Scientist: The target is the chaperone modulatory protein CbpM from Burkholderiales, with this sequence: MGNGYTVIEAGTGGTVVELDVLCRAAGLGPQWAEVAVRAGLIAGTPDEGFDARALQRLRRLAWLHAHFDADPELAALVVQLEDEIERLRARLRRLGAGC

The starting design is an 80-residue minibinder: SRLQKIKVLFLAIMRKKVRKYRRKVDEEGDTSGAQALLDLIQGFLAAEREGPSAVEAAAQALVSSPFSEGTEELAAVLNQ

How does it sit on the target?

Colleague: Every structure and binding outcome here is predicted from modeled complexes, not measured. Two binder helices lie along a helical stretch of the target. On the first, Lys7 and Leu11 meet target Phe68 and Leu74, while Val18 rests against Leu81, Glu84, Ile85 and Leu88. Binder Arg19 and Arg22 form salt bridges with target Glu84, and binder Asp26 pairs with Arg91. Thr31, in the binder's loop, touches target Leu92, and the second helix runs back past Leu88 and Ile85 to Phe68. Throughout, the binder residues I mention are numbered below 50 and the target's above 60.

Scientist: Does the Val18→Lys variant bind more tightly than the starting design?

Colleague: No, predicted binding is weaker. The lysine forms a salt bridge with target Glu84 and still touches Leu88, but gives up valine's packing against Leu81 and Ile85. The charge pair apparently does not repay the lost hydrophobic contact.

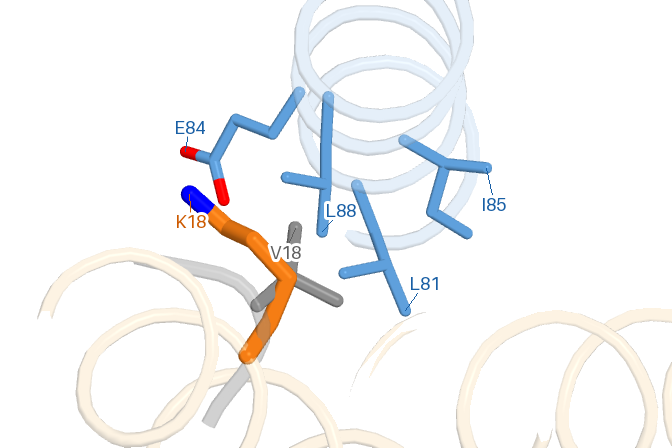
Val18→Lys, with the old side chain in gray, the new one in orange, and target Leu81, Glu84, Ile85 and Leu88 in blue. The close-ups each come from a single predicted structure, whose polar contacts are dashed; some don't hold up in repeat predictions, and the text doesn't count them.

Scientist: Does Leu11→Asp make the binder less effective?

Colleague: Yes, it is predicted to be less effective. Leu11 lies against target Phe68, Leu74 and Val78. The variant cannot be placed reliably, so its contacts are unknown, but burying a carboxylate in that oily patch would probably be costly.

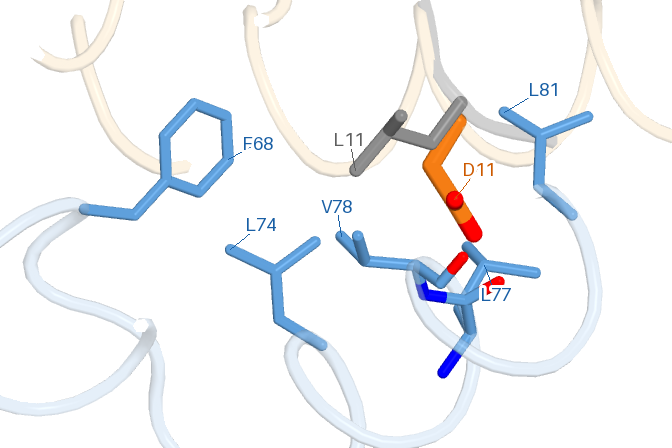
Leu11→Asp laid onto the earlier design's pose, near target Phe68, Leu74 and Val78.

Scientist: How would you classify Gln4→Arg: enhancing, neutral or detrimental?

Colleague: Enhancing, by predicted affinity. Near the start of the first helix, glutamine hydrogen-bonds to the backbone of target Asp69. Arginine instead makes a salt bridge with Asp71, which plausibly outweighs both that bond and binder Val8's lost contact with Leu74. Arg4 joins the working design, the baseline for the next step.

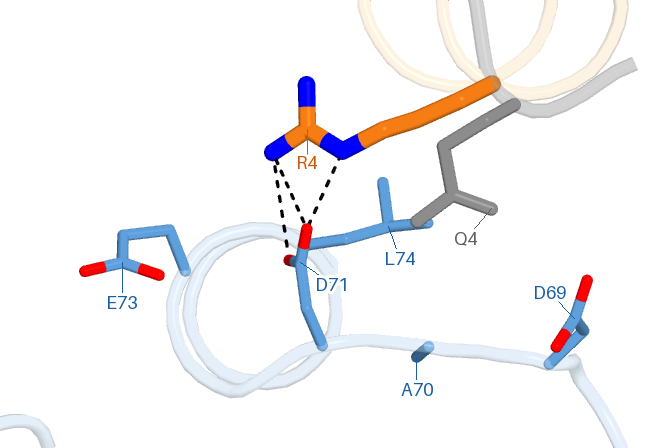
Gln4→Arg beside target Asp69, Asp71 and Leu74.

Scientist: What is your verdict on Lys7→Tyr + Arg49→Met: a help, a hindrance or neither?

Colleague: A hindrance to predicted binding. Lys7 touches target Phe68 and Leu74 and hydrogen-bonds to the Phe68 backbone, whereas tyrosine keeps only Leu74. On the second helix, Arg49 merely grazes target Trp63, while methionine settles against Trp63 and Phe68. This step alone cannot separate the two effects.

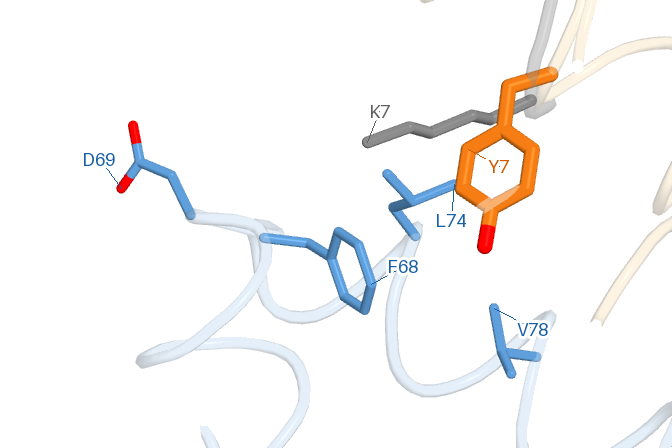
Lys7→Tyr near target Phe68, Asp69, Leu74 and Val78.

Scientist: Does Val18→His bind more tightly than the working design?

Colleague: No, modeled binding is far weaker. Valine fits against target Glu84, Ile85 and Leu88, and no dependable pose emerges with histidine. A larger, more polar ring probably suits this spot poorly.

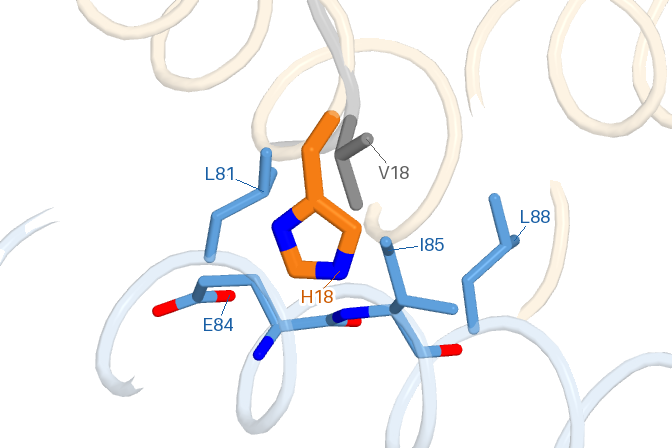
Val18→His laid onto the earlier design's pose, among target Leu81, Glu84, Ile85 and Leu88.

Scientist: Is the binder less effective with Val18→Leu + Val25→Ile?

Colleague: Yes, less effective in the prediction. Leucine adds target Leu81 to valine's contacts. Farther along the first helix, isoleucine rests on target Arg91 and Leu92, which Val25 only brushes. However, binder Met14 loses Leu81 and binder Arg22 loses Leu88, so the added bulk may displace neighbors.

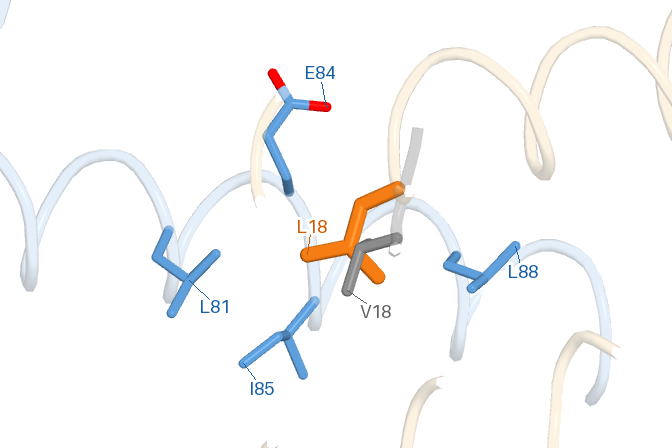
Val18→Leu among target Leu81, Glu84, Ile85 and Leu88.

Scientist: Is Lys7→Ile enhancing, neutral or detrimental?

Colleague: Strongly detrimental to computed affinity. Isoleucine retains target Leu74 but loses both the packing and the backbone hydrogen bond at Phe68. Lysine offers a flexible hydrocarbon stem with a charged tip, a combination that a short, branched side chain seemingly cannot replace.

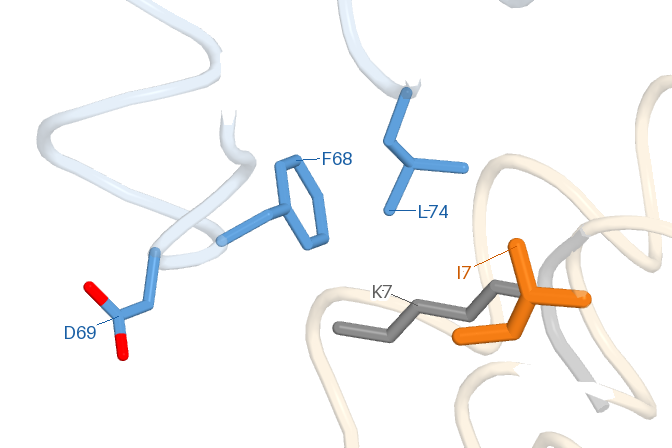
Lys7→Ile beside target Phe68, Asp69 and Leu74.

Scientist: And Lys7→Tyr by itself: help, hindrance or neither?

Colleague: A large hindrance, as modeled. Again only the contact with target Leu74 survives, so a bigger side chain is no remedy. The same change fares less badly alongside Arg49→Met, suggesting that the methionine's packing offsets some of the damage.

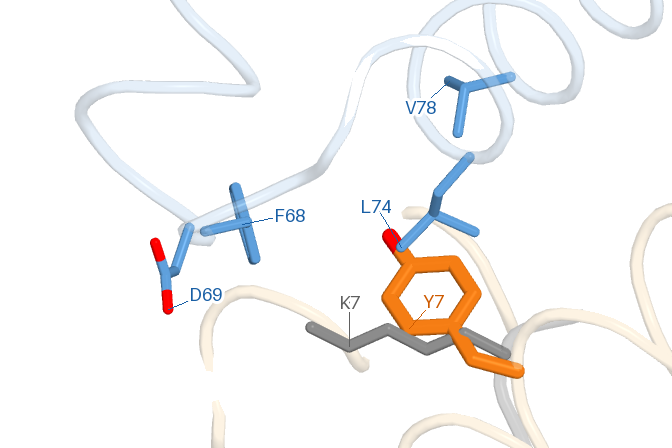
Lys7→Tyr with target Phe68, Asp69, Leu74 and Val78.

Scientist: Does the Ala12→Lys variant bind more tightly?

Colleague: Yes, it is predicted to bind more tightly. From the first helix, alanine scarcely reaches target Leu77, whereas lysine lies against it. No new salt bridge appears, so the benefit may come from lysine's long hydrocarbon stem. Elsewhere, binder Arg49 gains Trp63 and binder Arg15 loses its packing against Gln80. Lys12 is carried forward with Arg4.

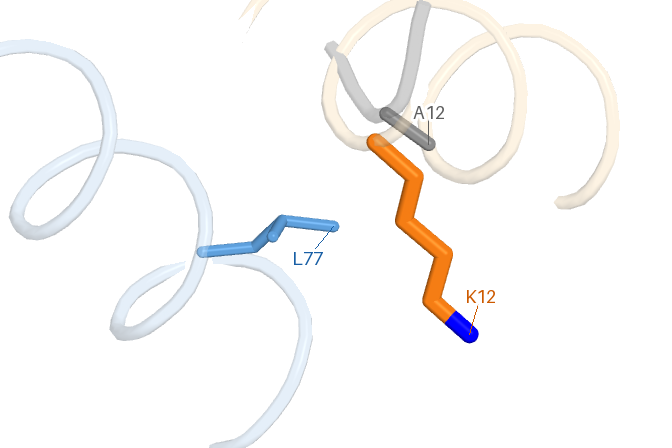
Ala12→Lys next to target Leu77.

Scientist: Does Lys7→Tyr + Leu45→Met leave the binder less effective?

Colleague: Yes, expected binding is weaker. Tyrosine again keeps target Leu74 and drops Phe68. On the second helix, Leu45 hardly touches target Val78, while methionine reaches Glu82, and binder Ile41 loses Leu81. Tyrosine is the likelier culprit given its showing alone, though methionine's effect is not isolated.

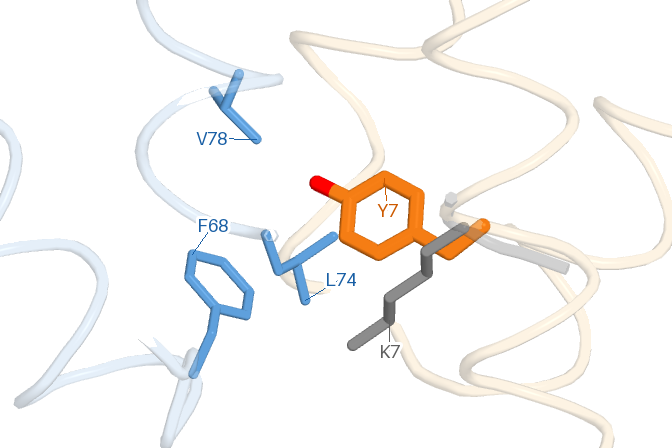
Lys7→Tyr near target Phe68, Leu74 and Val78.

Scientist: How do you classify Arg4→Asn + Met14→Tyr?

Colleague: Detrimental to predicted affinity. The short, neutral asparagine loses the salt bridge to target Asp71 and only skims Leu74. Midway along the first helix, tyrosine touches target Leu81 as methionine does, though binder Ile41 loses that contact. The missing bridge is a plausible cause, but the bulky ring could contribute.

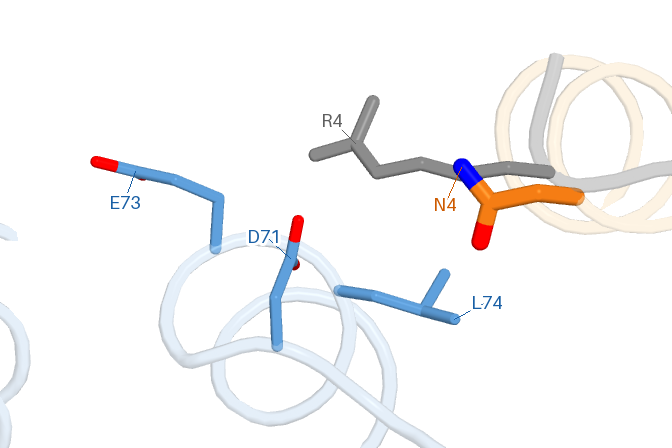
Arg4→Asn beside target Asp71, Glu73 and Leu74.

Scientist: What is the verdict on Gln35→Asp?

Colleague: Neither help nor hindrance, really, in the prediction. This second-helix glutamine just grazes target Cys99, and aspartate makes no lasting contact. The position seems too peripheral for the new charge to matter, and the working design keeps Gln35.

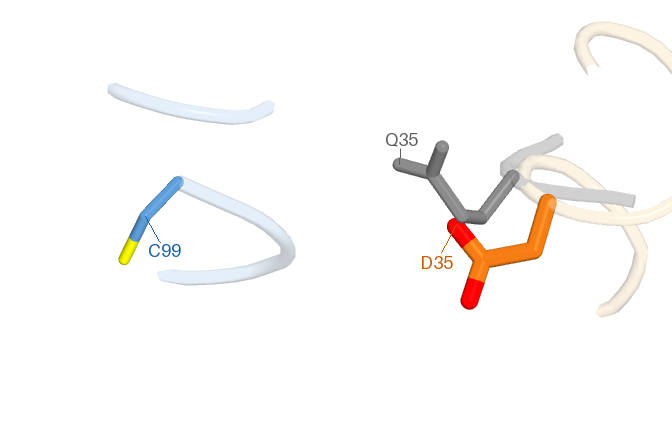
Gln35→Asp with target Cys99.

Scientist: Does Thr31→Phe tighten binding?

Colleague: No, computed binding is much weaker. The loop threonine nestles against target Leu92 and Ala97, while phenylalanine keeps only Leu92. Binder Arg49 also loses Trp63. The ring may be too large for this turn, although the contacts do not fully explain so large a drop.

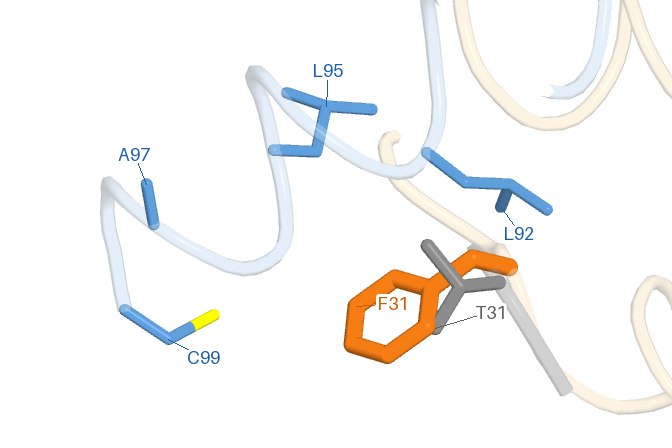
Thr31→Phe near target Leu92, Leu95, Ala97 and Cys99.

Scientist: Does Arg19→His render the binder less effective?

Colleague: Yes, less effective as modeled. Arginine lies along target Glu84 and forms a salt bridge with it. Histidine, shorter and mostly uncharged, hardly reaches that glutamate, which probably accounts for the loss.

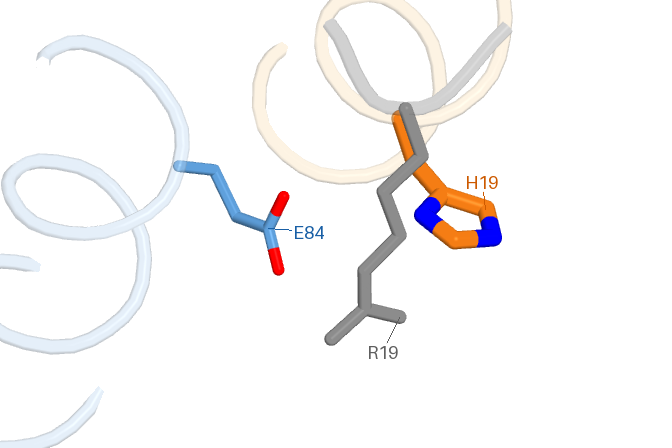
Arg19→His beside target Glu84.

Scientist: Would you call Ile41→Ala + Glu48→Leu enhancing, neutral or detrimental?

Colleague: Enhancing, according to the prediction. Both sit on the second helix. Alanine keeps target Ile85 but releases Leu81, while leucine replaces a charged side chain against Phe68 with a hydrophobic one. The first helix's contacts shift too: Val8 gains target Leu77, Leu11 gains Leu81 and Arg15 packs against Gln80, while Lys7 loses Phe68 and Val18 loses Ile85. Leucine may suit the aromatic ring better, and alanine may let the helices settle, but neither earns the credit alone. Both enter the working design.

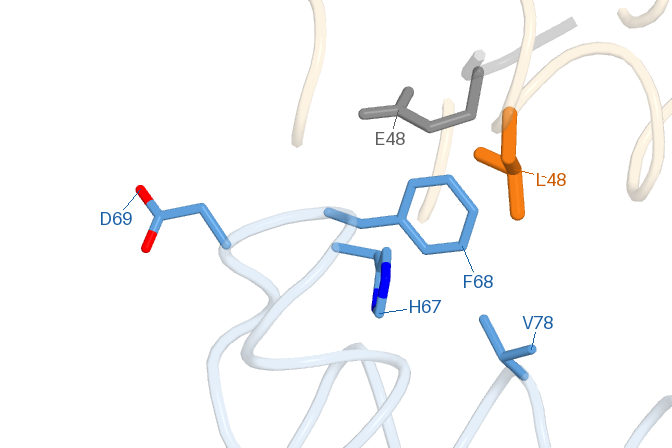
Glu48→Leu near target His67, Phe68, Asp69 and Val78.

Scientist: On that background, is Val18→Leu a help, a hindrance or neither?

Colleague: Neither, as predicted binding is about the same. Valine now touches target Glu84 and Leu88, whereas leucine touches Leu81, Glu84 and Ile85. That looks like an even trade of hydrophobic contacts, and Val18 stays.

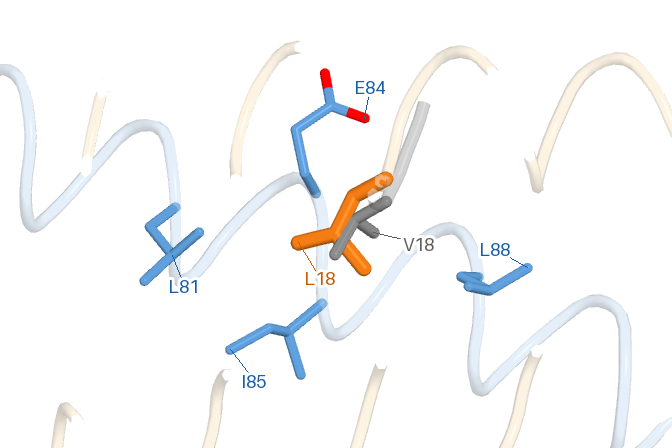
Val18→Leu with target Leu81, Glu84, Ile85 and Leu88.

Scientist: Does the Gln42→Met variant hold the target more tightly?

Colleague: No, modeled binding is essentially unchanged. This second-helix glutamine rests on target Ile85, and methionine adds Arg89. Binder Arg49 gains Trp63, but binder Leu48 loses Phe68, so the effects may cancel. Gln42 is retained.

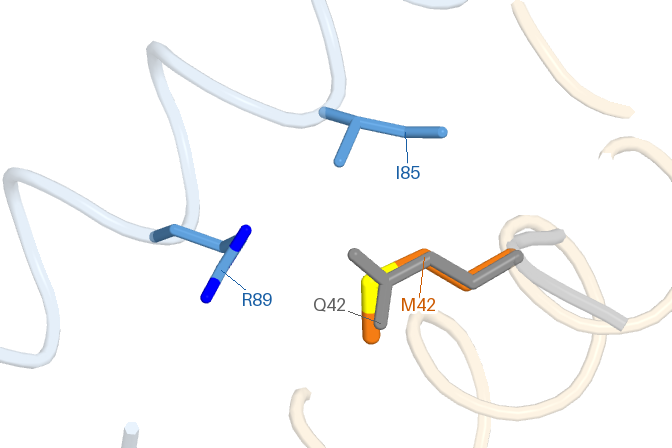
Gln42→Met beside target Ile85 and Arg89.

Scientist: Does Val25→Ile + Leu48→Val make the binder less effective?

Colleague: No, it is predicted to be about equally effective. Isoleucine firms up valine's glancing contacts with target Arg91 and Leu92, and Val48 keeps Phe68 while adding Trp63. Binder Lys7 regains its packing and hydrogen bond at Phe68, but binder Leu45 loses Leu81 and Arg49 loses Phe68. The contacts seem to be redistributed without net benefit, and the pair is not kept.

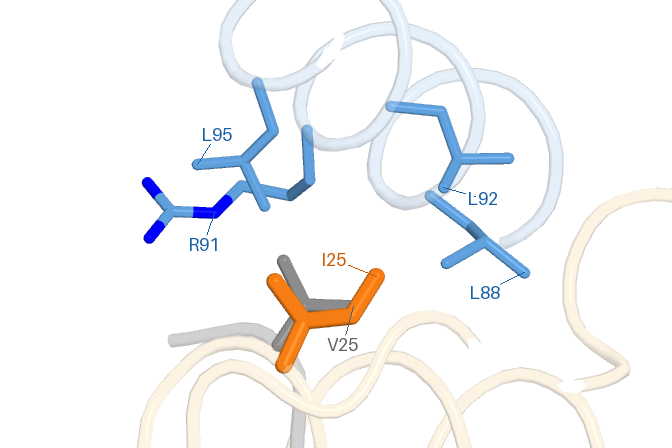
Val25→Ile near target Leu88, Arg91, Leu92 and Leu95.

Scientist: Which design comes out best overall?

Colleague: The one carrying Gln4→Arg + Ala12→Lys + Ile41→Ala + Glu48→Leu. It is predicted to bind far better than the start, with a confidently modeled interface. Its sequence is: SRLRKIKVLFLKIMRKKVRKYRRKVDEEGDTSGAQALLDLAQGFLAALREGPSAVEAAAQALVSSPFSEGTEELAAVLNQ

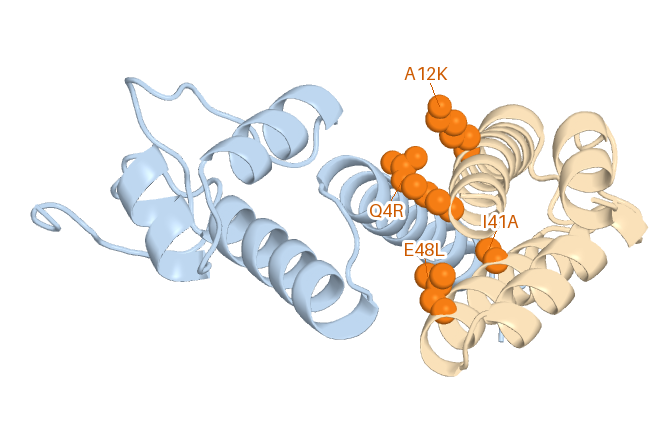
The whole final complex, with the target in pale blue, the binder in pale orange, and the side chains that differ from the start as orange spheres.

Scientist: So what does this target want from a binder?

Colleague: The predictions favor hydrophobic cover along the target's face from Phe68 to Leu92, flanked by matching charges. On the binder, that means leucine at 11, a modest aliphatic side chain such as valine or leucine at 18, and enough length at 12 to reach target Leu77. Alanine at 41 is favored together with a hydrophobic residue at 48 facing target Phe68. Binder arginines at 4 and 19 suit target Asp71 and Glu84, lysine is preferred at 7, and compact threonine suits the loop at 31.

They disfavor aspartate at binder position 11, lysine or histidine at 18, histidine at 19, isoleucine or tyrosine at 7, and phenylalanine at 31. Extra contact from positions 25 or 42 comes with no predicted gain in these variants, so a new contact is best judged alongside what the rest of the interface gives up.